Variants of a minibinder against a bacterial four-helix bundle protein

The binder covers a mostly helical surface of its target, a bacterial four-helix bundle protein. Aliphatic and aromatic side chains lie there among polar and charged ones, with a stretch of loop at one edge.

Target sequence: MSDNDDNRYIFPFEKLEVWQLAIDFADYILGLLESFPPNRHLRLVGQMEAAVSSISQNTAEGKGRQYKKEFIQILYIAQGSLYEVLTLTVIFRRRNLFKKEDTVKIWNDAEIIDRKIHGLIRSLKRKS

Starting minibinder, 80 residues: SAEEQDERDKKQVKKMFFQLPMALLADPKSDPHKPTDEAVAEMKKVSPKHAAPYEAILSKVLAFLKEDEEEENGLGGASN

Predicted complex (target, then binder):
């Protein structure tokens, strides 16, 4: 498999800062989940995996849409996935599955991503 | 103006929501309903309109916590 090392073409969604941040966010959280005891809380872990990956997936999908209105709607979906990640982070912290320091980092990074999503939505609404 | 105040209220409620995890994390032994209800109440004092989506999110937190408790053997919760 030689897909990620091919630098010949850069898709337009890869240039989005929010997509880049969402990829790093997903990588960090997925790394934390790898330390979880196997076969415990599989449903909540699966929901976290789906939610965190959905943020970057929706920003990429939205960038591929023809109309600004569709992009904006998909960006709101990505924001909802971001908030689901935060919900699960609280749960994992209270169950001692996440350290306090990791939880603080997740929350701070999510606030940055949320601000970038809102900024992008605002930019798309402004027409000359 | 009314629109400028609405935007300030929206930003303030969002900031309050993002600050909530610290209050919850500082007291993991507390009833999660109390800090959640207090956070929603504070956000509603600023703007009930802008608090509503975060109230829905926080209700989902409580639902997930209930589902997790039904498994009994919570990760790291047994007699630590």
């Amino acid at each position: 498999m030689s897909d990620n090392d091919d630098n010949r073409y850069i898709f337009p969604f890869e240039k989005l800062e929010v997509w880049q941040l969402a990829i790093d966010f997903a990588d960090y959280i997925l790394g934390l989940l790898e330390s979880f005891p196997p076969n415990r809380h599989l449903r909540l872990v699966g929901q976290m995996e789906a939610a965190v990956s959905s943020i970057s997936q929706n920003t990429a999908e939205g960038k591929g849409r023809q109309y600004k209105k569709e992009f904006i709607q998909i960006l709101y979906i990505a924001q909802g996935s971001l908030y689901e990640v935060l919900t699960l982070t609280v749960i994992f912290r209270r169950r001692n599955l996440f350290k306090k320091e990791d939880t603080v980092k997740i929350w701070n990074d999510a606030e940055i991503i949320d601000r970038k999503i809102h900024g992008l939505i605002r930019s798309l609404k402004r027409k000359s | 103006s009314a629109e400028e105040q609405d935007e300030r209220d929206k930003k303030q409620v969002k900031k309050m929501f993002f600050q909530l995890p610290m209050a919850l994390l500082a007291d993991p032994k507390s009833d999660p309903h109390k800090p959640t209800d207090e956070a929603v109440a504070e956000m509603k004092k600023v703007s009930p309109k802008h608090a509503a989506p975060y109230e829905a999110i926080l209700s989902k937190v409580l639902a997930f916590l209930k589902e997790d408790e039904e498994e009994e053997n919570g990760l790291g919760g047994a007699s630590n």

All structures and binding effects here are computed, and experiments might show something different. The starting design has no reliable placement on the target. Each round edits the incumbent, the best design so far.

Round 1. V61->H, in the binder's third helix, is predicted to leave binding about the same. H61 rests against target T87 and I91, whereas the start offers no dependable contacts for comparison. This placement brings no clear advantage, so the start remains the incumbent.

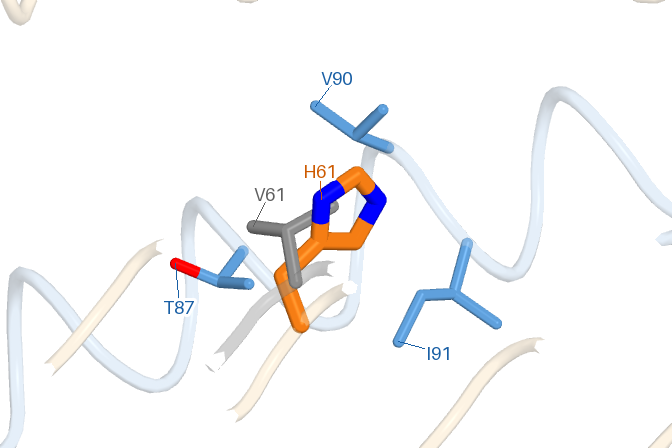
V61->H with target T87, V90 and I91, the old side chain in gray, the new one in orange and target residues in blue. Only one of the repeated predictions is pictured each time, with dashes for its possible hydrogen bonds; the text goes by what most predictions agree on, which may be fewer bonds.

Round 2. A52->K, also in helix 3, is expected to leave affinity essentially unchanged. The binder's position is uncertain with either residue, so no partner can be assigned to the added charge. A52 stays.

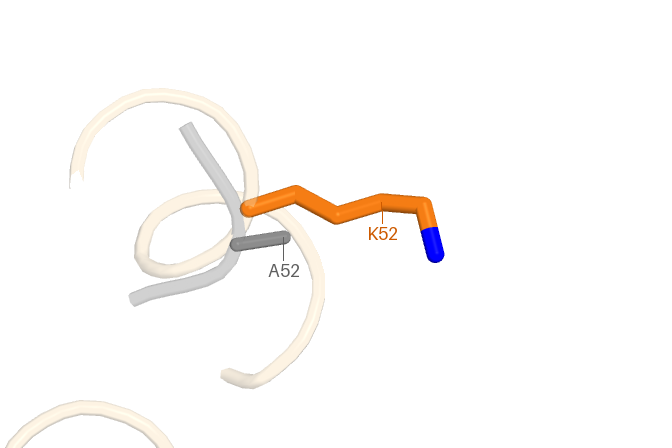
A52->K, with no target residue near enough to draw.

Round 3. F64->L in helix 3 is predicted to boost binding and gives a new incumbent. The binder now takes a defined position, with L64 just grazing target L44, Q47 and L88. Such light contact suggests that the benefit comes from removing a bulky ring, perhaps letting the helix settle.

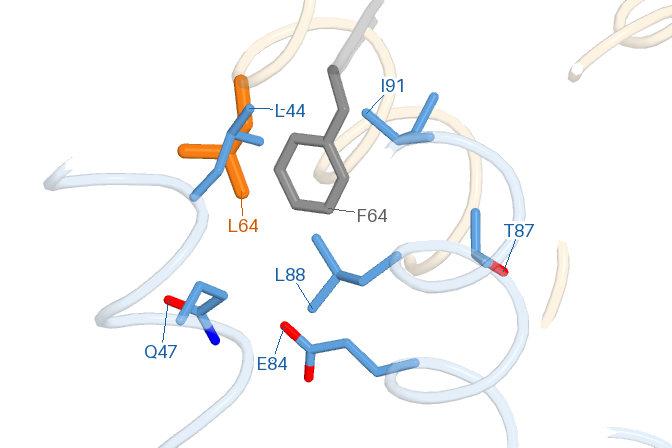
F64->L with target L44, Q47, E84, T87, L88 and I91.

Round 4. I57->L in helix 3 is expected to reduce affinity and is dropped. I57 lies against target Y83, but with leucine the binder can no longer be placed reliably. The two residues are equal in size, so leucine's different branching may fit poorly here.

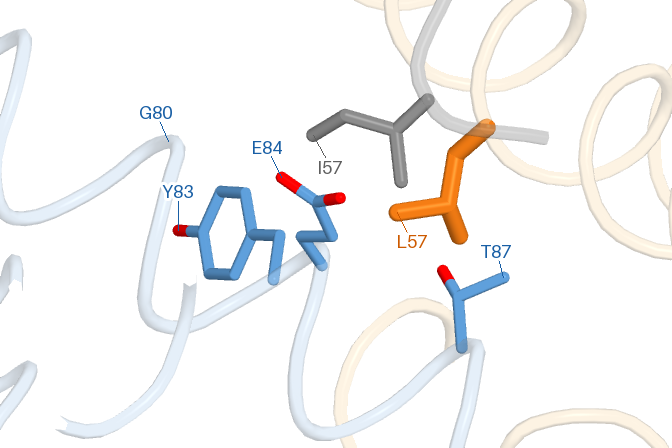
I57->L with target G80, Y83, E84 and T87.

Round 5. With Y54->S in helix 3, predicted binding diminishes sharply. Binder Y54 also leans on target Y83, and the serine variant has no dependable pose. Serine keeps a hydroxyl but probably cannot replace the ring's broad packing surface. Y54 is retained.

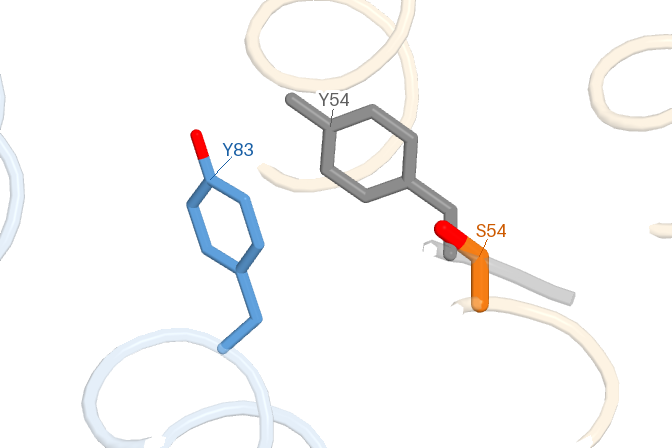
Y54->S with target Y83.

Round 6. L65->V in helix 3 is expected to enhance affinity greatly, and it joins F64->L in the incumbent. L65 contacts target I91 and R94, while V65 sits against L44 and I91, both hydrophobic. Helix 1 changes its contacts too: binder K14 gains a hydrogen bond to target Y83, and binder P21 meets V90 and W107. Binder K11 loses its proximity to the like-charged target R122, while binder F18 and M22 leave D114 and W107, respectively. The shorter side chain may let both helices seat better.

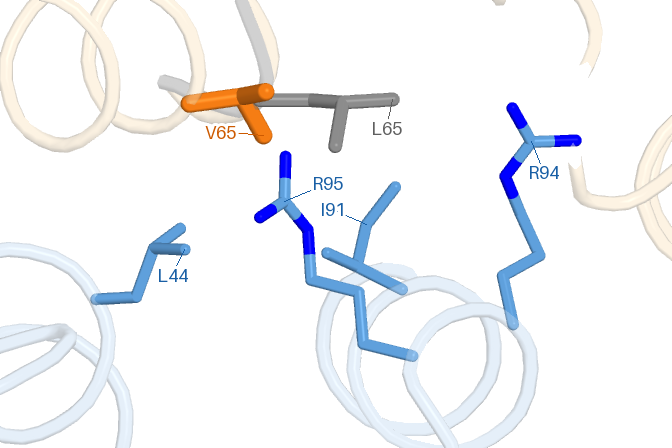
L65->V with target L44, I91, R94 and R95.

Round 7. L24->E in helix 1 is predicted to diminish binding severely and is discarded. L24 lies against target V90 and R94, with a backbone hydrogen bond to R94; E24 only brushes R94. Binder F18 finds new contacts, but those just gained by K14 and P21 vanish. Although glutamate could in principle pair with arginine, this site appears to prefer nonpolar packing.

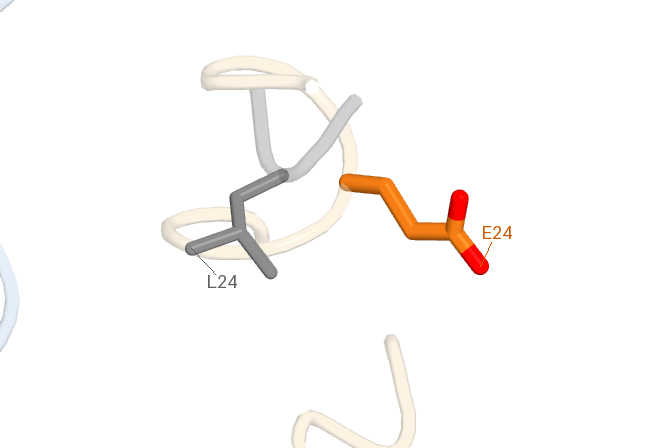
L24->E, with the old binder overlaid on the new pose and no target residue near enough to draw.

Round 8. For E71->D in helix 3, expected affinity holds about level. Both acids form a salt bridge with target R43, so the charge pairing seems to tolerate a shorter reach. Binder E67 adds a backbone hydrogen bond to R43 without evident benefit, and the incumbent stands.

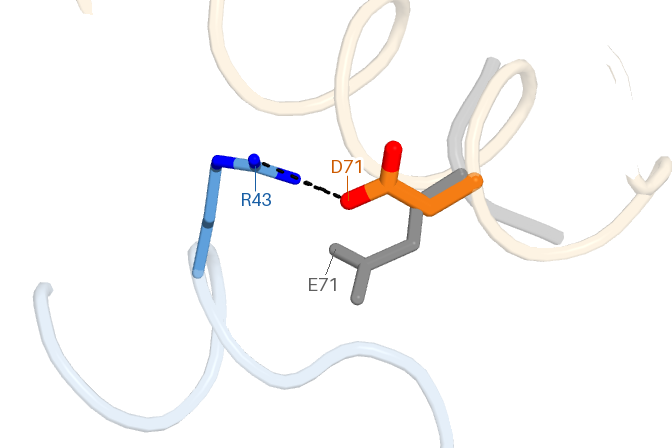
E71->D with target R43.

Round 9. K60->H in helix 3 is expected to reduce affinity, so K60 stays. Lysine runs along target Q47 and E84 and forms a salt bridge with E84. Histidine keeps the Q47 contact and hydrogen-bonds to E84 instead. Its rigid, mostly neutral ring may be harder to accommodate than a flexible chain.

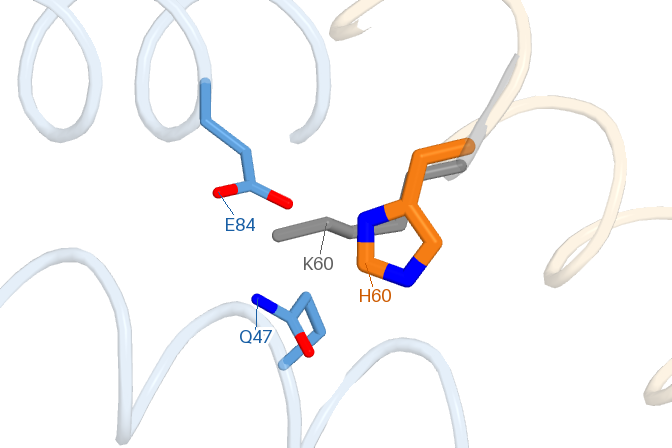
K60->H with target Q47 and E84.

Round 10. A large reduction in affinity is expected from L24->A, which is set aside. Alanine loses target V90 and scarcely reaches R94. Binder L25 and P32 pick up contacts with R94, but P21 leaves target V90 and W107, and L25 leaves R93. Since no charge is introduced this time, the loss of leucine's packing is a likely common cause.

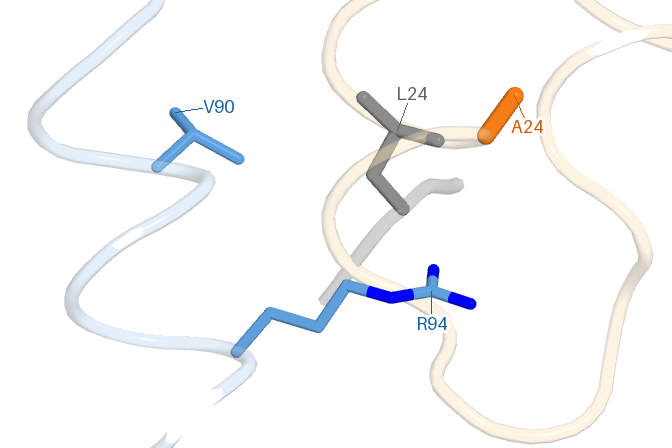
L24->A with target V90 and R94.

Round 11. D68->I in helix 3 is predicted to diminish binding greatly. D68 nestles against target H41, R43 and L44, hydrogen-bonding to the backbone of the latter two and forming a salt bridge with R43. Isoleucine can supply none of this polar chemistry and touches target R95 instead. The binder shifts, its E7 reaching target H118 and R122 while P21 and L24 lose V90. D68 probably anchors this end and is kept.

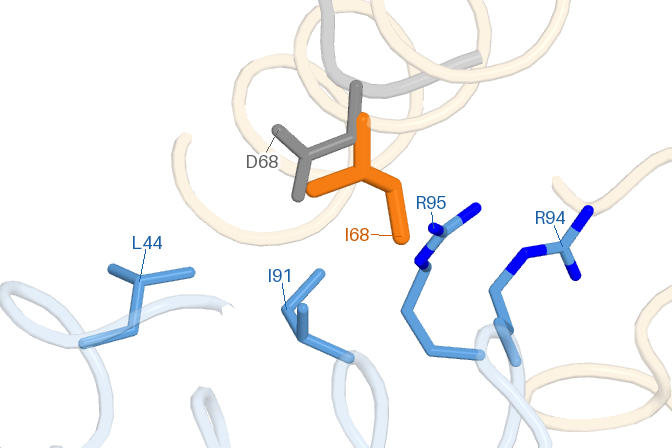
D68->I with target L44, I91, R94 and R95, the old binder overlaid on the new pose.

Round 12. L24->I is expected to reduce affinity steeply and is not adopted. Isoleucine preserves the contacts with target V90 and R94, including the backbone hydrogen bond, and binder P32 replaces P28 against R94. These contacts do not explain so large an effect. Leucine's exact shape or greater helix propensity may matter.

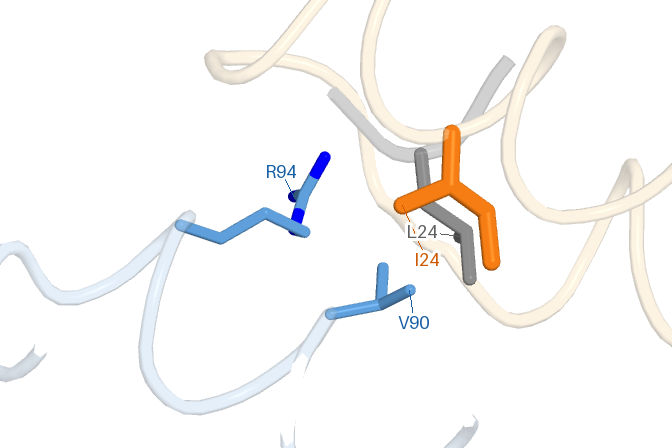
L24->I with target V90 and R94.

Round 13. P21->L in helix 1 is predicted to boost binding and enters the incumbent. Proline touches target V90 and W107; leucine keeps both and extends to L86 and T87. Binder M22 regains W107, although L24 loses V90 and P28 loses a backbone hydrogen bond to R94. Leucine plausibly fills this largely nonpolar patch better, and it restores a backbone NH that may steady the helix.

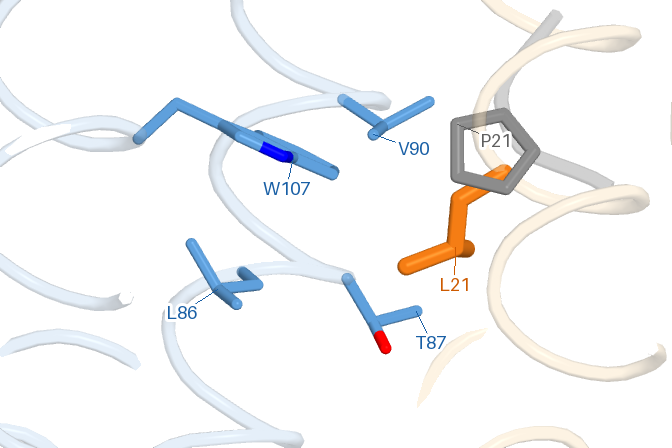
P21->L with target L86, T87, V90 and W107.

Round 14. I57->T makes little difference to predicted binding, and I57 remains. Isoleucine now spans target G80, Y83, E84 and T87, whereas threonine meets only E84, so the contacts do not account for the tolerance. Both branch at the beta carbon, unlike the leucine of round 4, which hints that shape near the backbone counts.

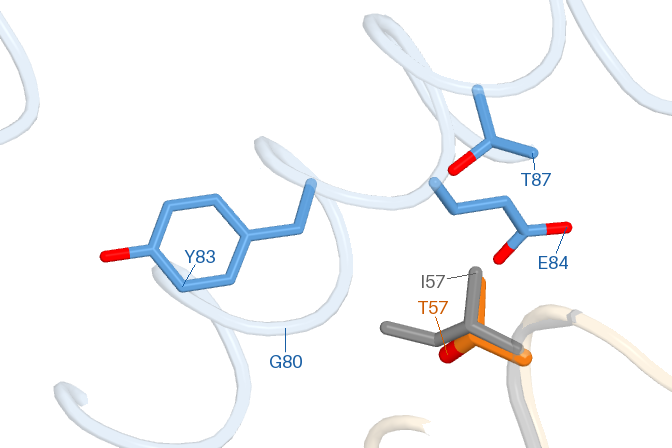
I57->T with target G80, Y83, E84 and T87.

Round 15. F17->Q in helix 1 is expected to reduce affinity drastically and is rejected. F17 presses on target Y83, and with glutamine the binder's placement becomes uncertain. As in round 5, a polar side chain seems a poor substitute for a ring beside Y83.

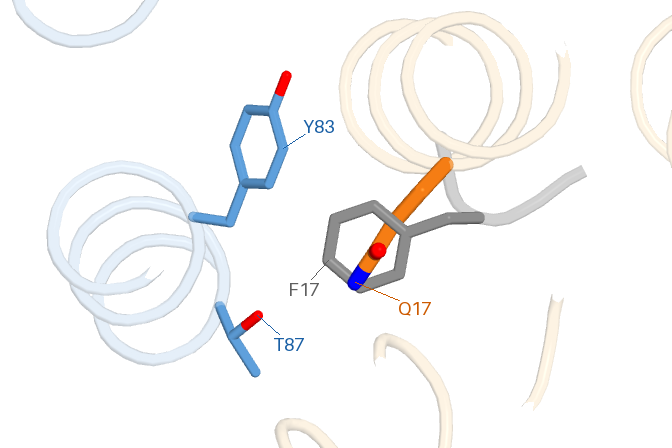
F17->Q with target Y83 and T87.

Round 16. With L25->M in helix 1, predicted binding is much the same. Both residues contact target V90 and R93, and methionine trades W107 for T103. One nonpolar side chain apparently stands in for the other, and the incumbent keeps L25.

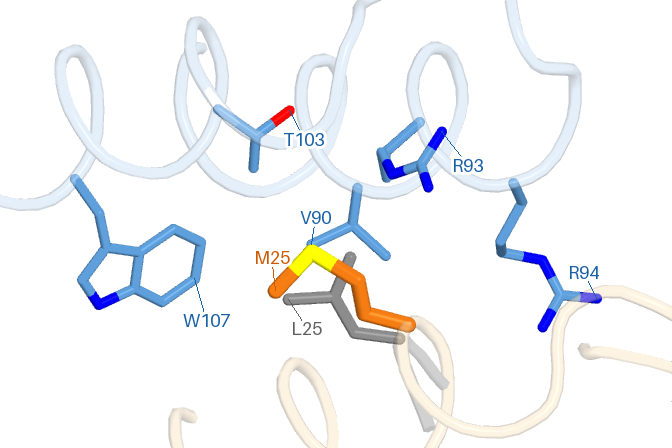
L25->M with target V90, R93, R94, T103 and W107.

Round 17. K60->N is expected to have no appreciable effect on affinity and is not carried forward. Asparagine makes no lasting target contact, giving up both Q47 and the E84 salt bridge. The bridge therefore looks dispensable, and histidine's cost in round 9, on an earlier incumbent, may owe more to its ring than to lost charge.

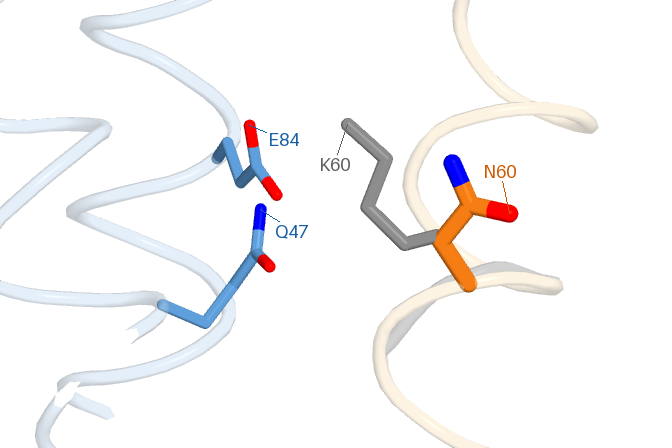
K60->N with target Q47 and E84.

The best design overall carries F64->L + L65->V + P21->L, which together are expected to enhance affinity greatly over the start. Its interface is predicted with confidence.

Final sequence: SAEEQDERDKKQVKKMFFQLLMALLADPKSDPHKPTDEAVAEMKKVSPKHAAPYEAILSKVLALVKEDEEEENGLGGASN

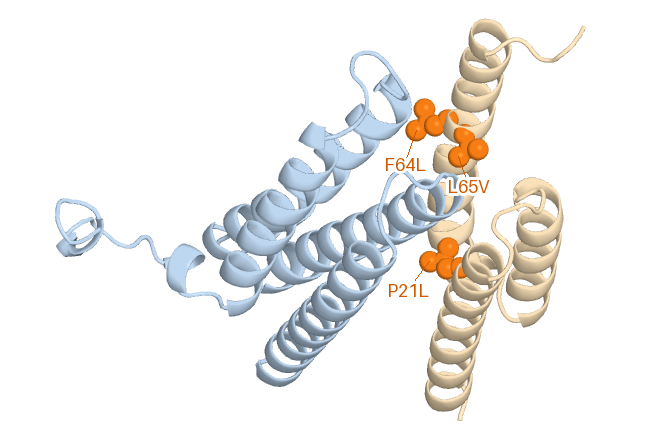
The final complex, with the target in pale blue, the binder in pale orange and side chains that differ from the start as orange spheres.

For this target, the predictions favor a nonpolar core of contacts from helices 1 and 3, bordered by polar ones. Binder F17 and Y54 supply aromatic rings against target Y83, and leucine at 21 covers target L86, T87, V90 and W107. Position 24, beside target R94, prefers leucine even to isoleucine. In helix 3, the smaller L64 and V65 are favored near target Q47 and I91, along with a beta-branched residue at 57. Aspartate suits 68, where in the final model it hydrogen-bonds to target H41 and pairs with R95. Binder positions 25, 60 and 71 allow some variation. The predictions argue against proline at 21, leucine at 57, histidine at 60, isoleucine at 68, and trading the rings at 17 or 54 for smaller polar side chains.